Side-chain replacements in a minibinder against a DUF2147 domain-containing protein

A tyrosine set in a strand, with acidic residues and a leucine close by, marks one side of the site on the DUF2147 domain-containing protein of Neptunitalea chrysea. The binder is a helical protein of 88 residues. All structures and effects on binding described here are computed, and none is measured.

Target sequence: MKLKYIVGVVIMMLSFKLSAQQTQPNMAQKLIGTWVSEDDTKLKLVIGNTTYSEYYDGELLETFGYMIGPQCGDETDFNAQFLKSTDASGQEFCYELYGADANGSGVLSMRYLGNGKIFVYNKQ

Starting binder sequence: MKEEFRKRAKKIAKGFSDALLLYIERLAKKAAKNPDPEMFKKLFELAKEKGAEEDFEEFLEEYEEGGDPYDLFLFIALVIYEKKFRRR

Predicted structure:
Amino acid sequence: MKLKYIVGVVIMMLSFKLSAQQTQPNMAQKLIGTWVSEDDTKLKLVIGNTTYSEYYDGELLETFGYMIGPQCGDETDFNAQFLKSTDASGQEFCYELYGADANGSGVLSMRYLGNGKIFVYNKQ
Amino acid sequence: MKEEFRKRAKKIAKGFSDALLLYIERLAKKAAKNPDPEMFKKLFELAKEKGAEEDFEEFLEEYEEGGDPYDLFLFIALVIYEKKFRRR
């Protein structure tokens, strides 16, 4: 292999890593915390680094794995940020993130792709 | 599939917030995608605990007659969780 080919492959791999970092680290950090549904104050999301848990009136309903990226389900959009939620059985649930604590707002807003409804949460 | 189940589900769903209804709908979707005998056993036990045995029997009868799985699982989930959460 010539040096030019090896350098080209490395640059392509670095570009891919940089693109992934731009879409994930800032939003992922802003998501961490406890969020109370604006629609129902008994419903809370406790979002950690790789999982989040849904509570109702203090009772754990479900815990999901999640990741943020430009793809979820059949949707790919590099101008959007999707939250890909995965349950214990491996089933995916997709949300489009509109914002997470933007400008210190304390607001999380996302659309569930399954029914098109927008869900709003306030940071506890 | 009886339209009455959809009407009853719609009426019960009006008593839920959209956030809580999302959880219920998610449960129904998961159940409809991958039904198994242990899930029916757990549903029966929950229905019995919440006083919804007649609703479960009605659900099961319609399910065995080929009714739409999502609509039926949504119906039974709404009945059970209405009794679980509405008292709170």

In the starting model, helix 2 of the binder lies across the target's strands, from the loop bearing Asp39 and Asp40 to Phe93, while helix 5 meets target Tyr56 and Glu59. Each trial modifies the parent sequence, meaning the best design up to that point.

Trial 1. The replacements L20K and K30R, both in helix 2, weaken predicted affinity. Binder Lys20 still rests against target Tyr56, but brings a charge where leucine offered only hydrocarbon. Binder Arg30 keeps the salt bridges to target Glu62 and Asp87 and loses the contact with Phe93. Either change could be responsible, and neither is kept.

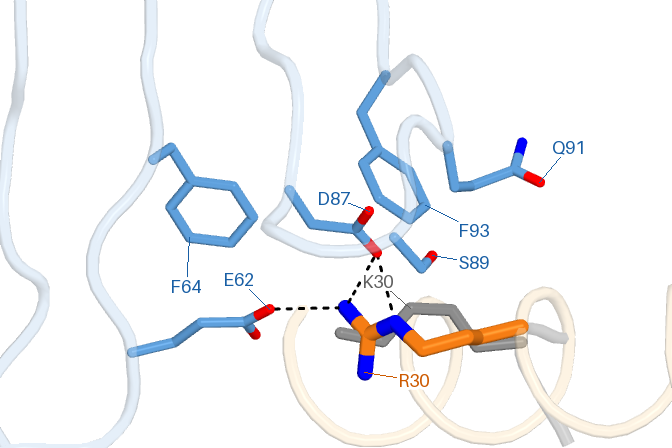
K30R with target Glu62, Asp87 and Phe93; in the close-ups, the old side chain is gray, the new one orange and target residues blue. The close-ups each come from a single predicted structure, whose polar contacts are dashed; some don't hold up in repeat predictions, and the text doesn't count them.

Trial 2. The Y23F variant is predicted to bind about as tightly as the parent sequence. Either ring at this helix 2 position lies against target Leu61, suggesting that the hydroxyl adds little in this background. Tyr23 stays.

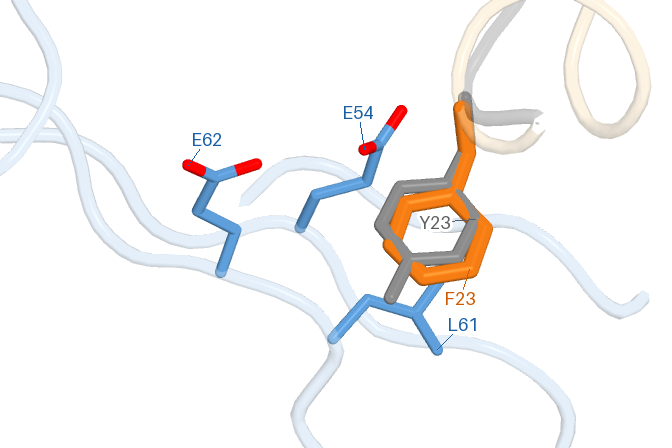
Y23F with target Glu54, Leu61 and Glu62.

Trial 3. Introducing S17A and R26G greatly loosens the modelled grip, and no reliable bound arrangement emerges. In the parent, binder Ser17, in the loop before helix 2, hydrogen-bonds to target Asp40. Binder Arg26 forms salt bridges with target Glu54 and Glu62 and lies against Phe64 and Phe93. The new residues cannot supply these side-chain interactions, and glycine may also destabilize the helix. Both replacements are dropped.

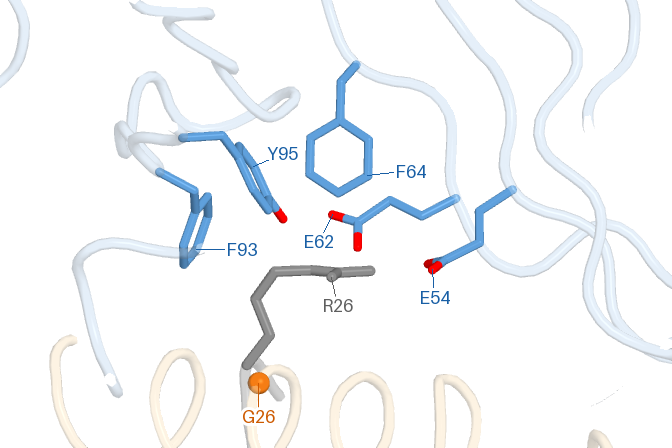
R26G, overlaid on the parent's pose, with target Glu54, Glu62, Phe64 and Phe93.

Trial 4. L22N leaves predicted affinity essentially as it is. Binder Leu22, in helix 2, touches target Tyr112 and Phe119; asparagine keeps Phe119 and trades Tyr112 for a hydrogen bond to Asn115. Binder Tyr23 gains hydrogen bonds to target Glu62 and the Leu61 backbone, while binder Arg26 loses Glu62 and Phe64. Gains and losses may cancel, and the parent is unchanged.

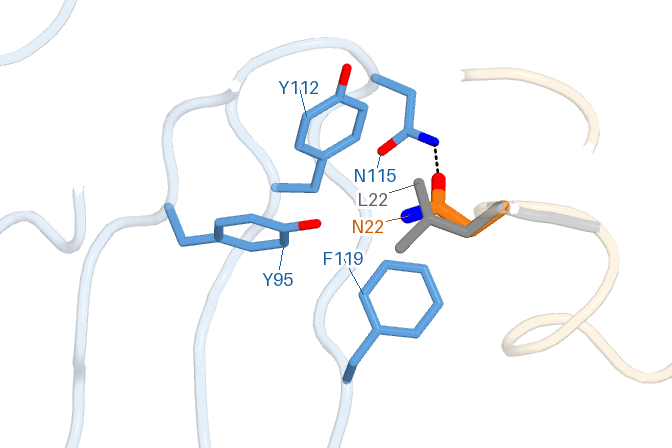
L22N with target Tyr112, Asn115 and Phe119.

Trial 5. The variant carrying L20K and Y23W is expected to bind far less tightly than the parent. Binder Lys20 stays beside target Tyr56 and adds a salt bridge to Asp40, while binder Trp23 still meets target Leu61. These contacts do not explain the loss. Lysine at 20 has now appeared in two poorer variants and may be unsuitable, though the bulkier ring could also contribute. Neither is kept.

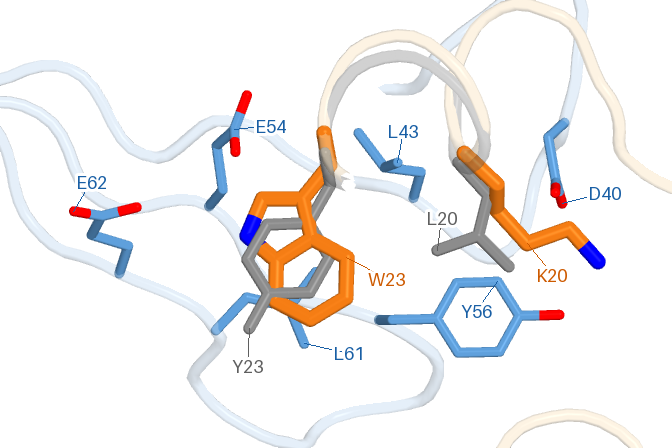
L20K and Y23W with target Asp40, Tyr56 and Leu61.

Trial 6. Placing K29E and K30A in helix 2 improves the predicted grip. Binder Lys29 only grazes target Gln91 and Tyr112, whereas Glu29 lies against Tyr112 and hydrogen-bonds to it, as suits a carboxylate near a phenolic hydroxyl. Binder Ala30 gives up the salt bridges to target Glu62 and Asp87 and the Phe93 contact, settling against Gln91. Binder Tyr23 gains hydrogen bonds to target Glu62 and the Leu61 backbone. The lost salt bridges appear dispensable, although credit cannot be divided between the replacements. Both enter the parent sequence.

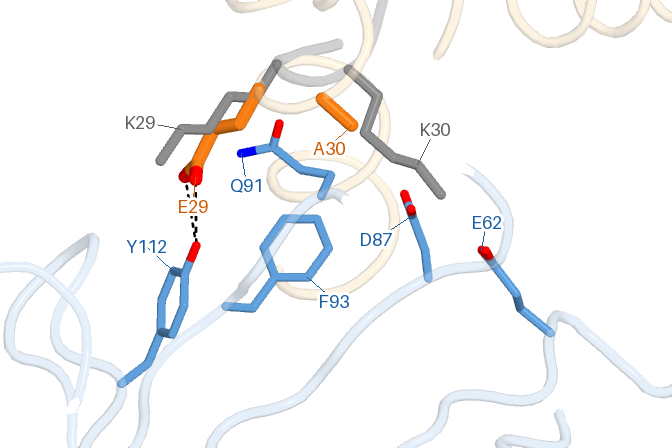
K30A and K29E with target Glu62, Asp87, Gln91 and Tyr112.

Trial 7. Together, E25R, K84E, F85L and R87M sharply weaken predicted affinity, leaving the placement of the binder uncertain. In the parent, binder Lys84 and Arg87 form salt bridges with target Glu59 and Asp57 respectively, and binder Phe85 covers target Tyr56 and Leu61. Binder Glu25 only brushes target Asn115. Reversing or removing charges beside this acidic stretch while shrinking the hydrophobic contact plausibly undoes the hold of helix 5. All are discarded.

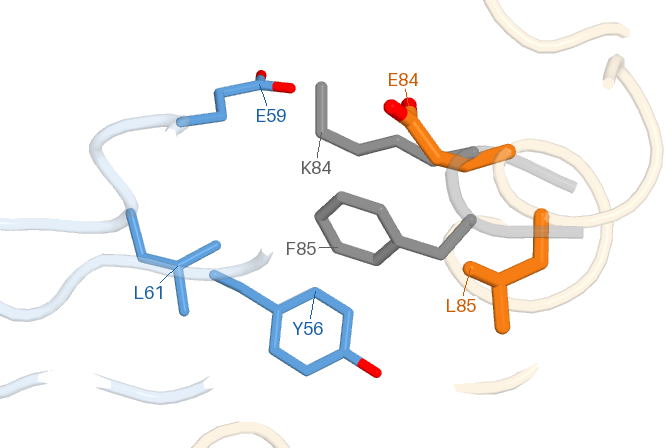
F85L and K84E, overlaid on the parent's pose, with target Tyr56, Glu59 and Leu61.

Trial 8. With A19Q, E25K, E29R and K33R in helix 2, the binder is predicted to bind less tightly. Binder Gln19 reaches target Ser37, Phe119 and Tyr121, but the backbone hydrogen bonds from binder positions 18 and 19 to target Asp39 disappear. Binder Arg29 and Arg33 meet target Gln91, the bond to Tyr112 is lost, and binder Lys25 makes no lasting contact. Binder Arg26 also loses target Glu54. The new contacts apparently fail to compensate, and the parent stands.

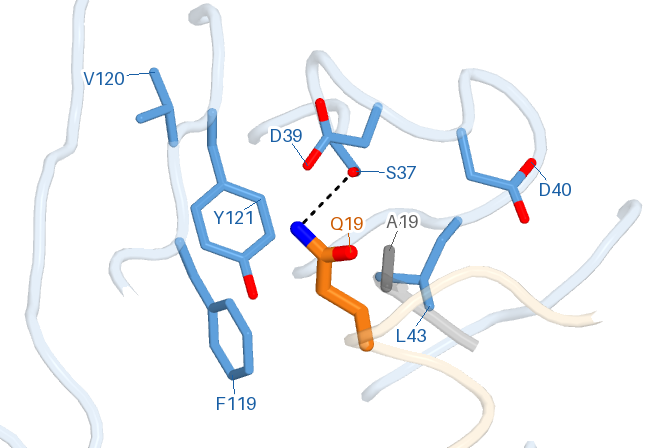
A19Q with target Ser37, Asp39, Phe119 and Tyr121.

Trial 9. Applying L22N to the present parent improves its modelled grip. As in trial 4, binder Asn22 hydrogen-bonds to target Asn115 and keeps Phe119; binder Tyr23 now also rests against target Glu54. A small amide seems to suit this border between a polar loop and aromatic strand residues. Since it was neutral earlier, its benefit appears to depend on Glu29, Ala30 or both. Asn22 is carried forward.

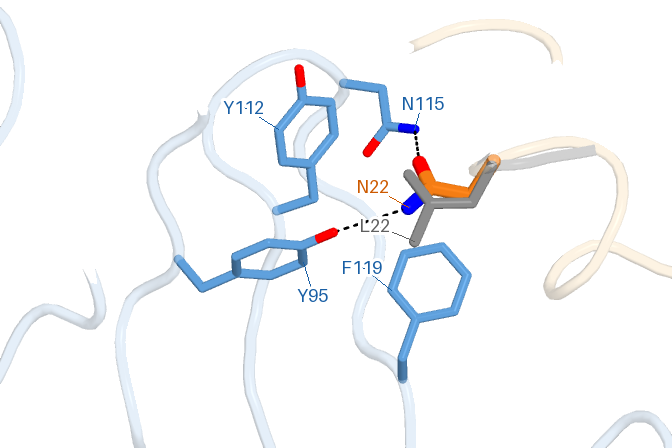
L22N with target Tyr95, Tyr112, Asn115 and Phe119.

Trial 10. A31F has no appreciable effect on predicted affinity. Although position 31 belongs to helix 2, neither alanine nor phenylalanine there makes sustained contact with the target. Ala31 is retained.

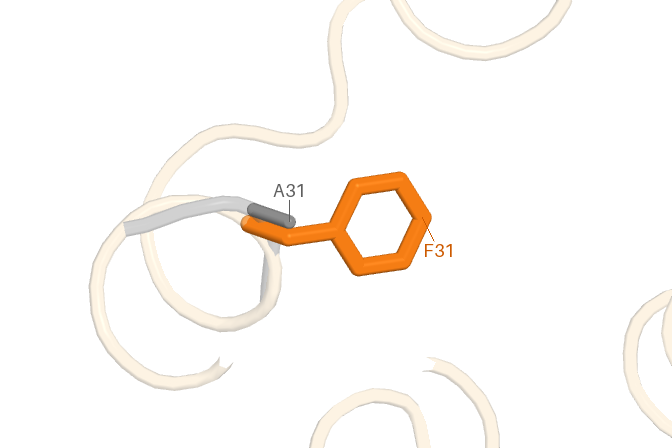
A31F, with no target residue near enough to draw.

Trial 11. The N22Y variant is computed to bind much less tightly than the parent. Binder Tyr22 touches target Tyr112 and Phe119 and hydrogen-bonds to Tyr95, but the bond to Asn115 is gone, and binder Tyr23 loses target Phe64. Leucine also lacked the Asn115 bond at much smaller cost, so the bulk of the ring is the likelier problem. Asn22 stays.

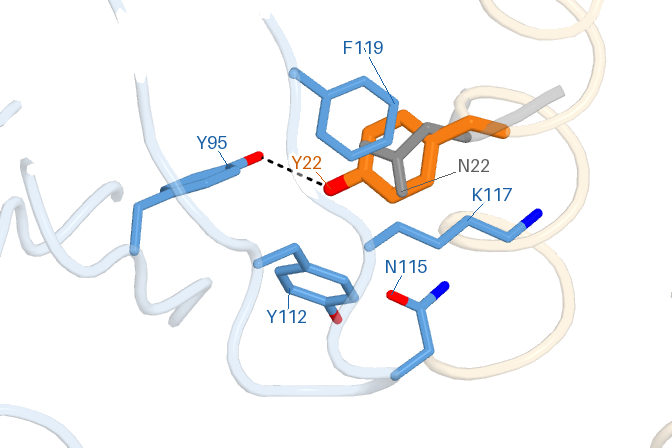
N22Y with target Tyr95, Tyr112, Asn115 and Phe119.

Trial 12. Adding E65K in helix 4 and K83R in helix 5 leaves the predicted grip about the same. Neither position engages the target steadily, before or after, which may explain why even a charge reversal is tolerated. The pair is not adopted.

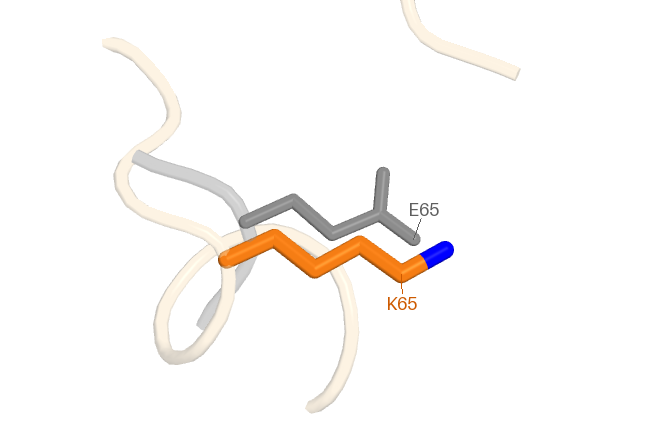
E65K, with no target residue within drawing range.

Trial 13. E82R, in helix 5, leaves predicted affinity much as it is. Neither side chain holds a contact with the target. A hydrogen bond appears between binder Glu25 and target Asn115 without evident benefit, and the parent is retained.

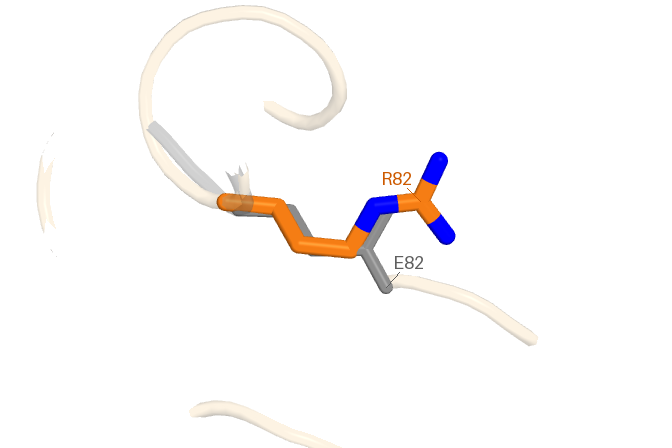
E82R, with no target residue close enough to show.

Trial 14. The variant combining A13L, N22F, Y23R and F85Y is predicted to bind far less tightly, and its complex cannot be modelled with confidence. Binder Phe22 cannot make the bond to target Asn115 and resembles the unfavorable tyrosine in bulk. Arginine at 23 removes a ring that lies against target Glu54, Leu61, Glu62 and Phe64. Binder Tyr85 adds a hydroxyl near target Tyr56 and Leu61, while position 13, in helix 1, has no regular contact in the parent. The causes cannot be separated, and nothing is kept.

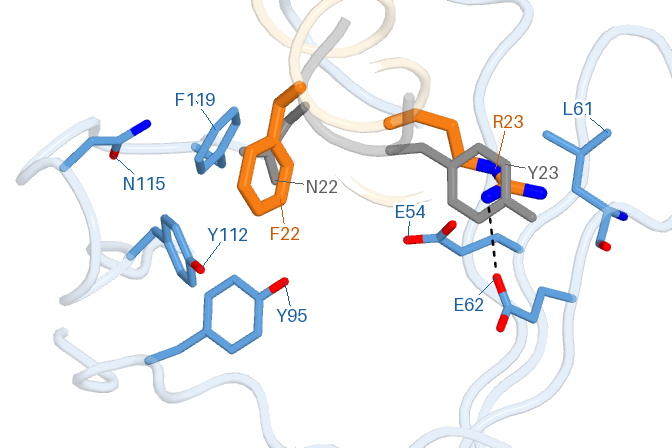
Y23R and N22F with target Glu54, Leu61, Asn115 and Phe119.

Trial 15. Introducing K2S, M39A, K83R and R86L improves the predicted grip. Binder positions 2, 39 and 83, in helices 1, 3 and 5, make no persistent target contact. Binder Leu86 lightly touches target Tyr56, and neighboring Phe85 gains contact with target Glu59. Helix 5 may sit more favorably, but such small changes do not clearly account for the gain. All four enter the parent sequence.

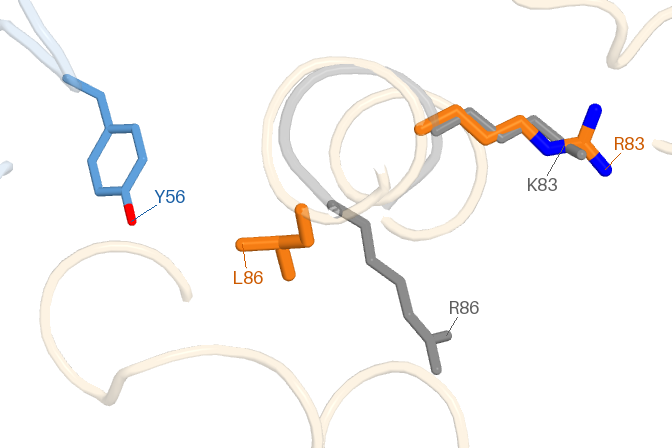
R86L and K83R with target Tyr56.

Trial 16. L20M with E29N greatly weakens predicted affinity. Binder Met20 extends beyond target Tyr56 to Leu43 and Leu61, while binder Asn29 loses the hydrogen bond to target Tyr112. Binder Ala19, Asn22 and Tyr23 also lose target Leu43, Tyr95 and Glu54 respectively. The longer methionine may displace helix 2, or the shorter, neutral asparagine may release it. Neither is kept.

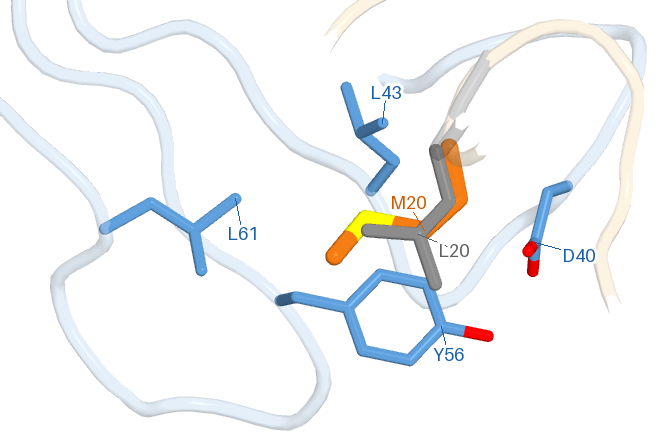
L20M with target Leu43, Tyr56 and Leu61.

The best design is that of trial 15, which carries K2S, L22N, K29E, K30A, M39A, K83R and R86L. Its interface is modelled with confidence, and its predicted binding is far better than that of the starting design.

Final binder sequence: MSEEFRKRAKKIAKGFSDALLNYIERLAEAAAKNPDPEAFKKLFELAKEKGAEEDFEEFLEEYEEGGDPYDLFLFIALVIYERKFLRR

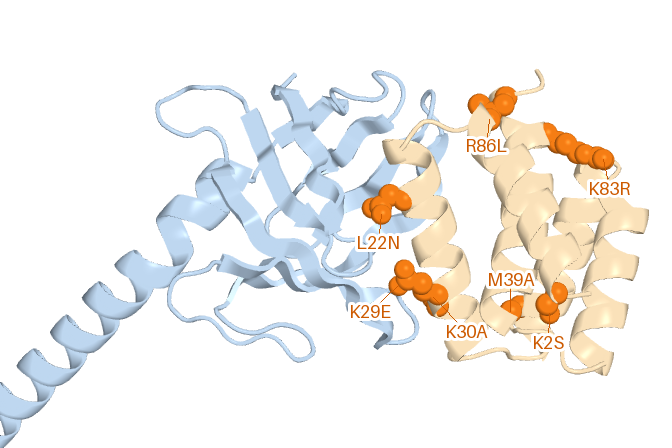
The final complex, with the target pale blue, the binder pale orange and side chains that differ from the start as orange spheres.

The predictions favor an interface carried by helix 2. At its start, binder Ser17 bonds to target Asp40, Asp18 pairs with Lys117, a small Ala19 holds its backbone against Asp39, and Leu20 meets Tyr56. Position 22 favors a small amide reaching target Asn115 and Tyr95, and position 23 a tyrosine-sized ring against Leu61. Binder Arg26 spans target Glu54 and the nearby aromatics, Glu29 bonds to Tyr112, and Ala30 suffices beside Gln91. In helix 5, the models retain a positive charge at 84 for target Glu59 and phenylalanine at 85 over Tyr56 and Leu61.

The clearest thing to avoid is an aromatic ring at 22. Replacing Leu20 or Glu29, enlarging Ala19, or removing Ser17, Arg26 or the helix 5 contacts also accompanies weaker predicted binding, though only in combined changes. Additional contacts or salt bridges do not by themselves predict a better binder at this site.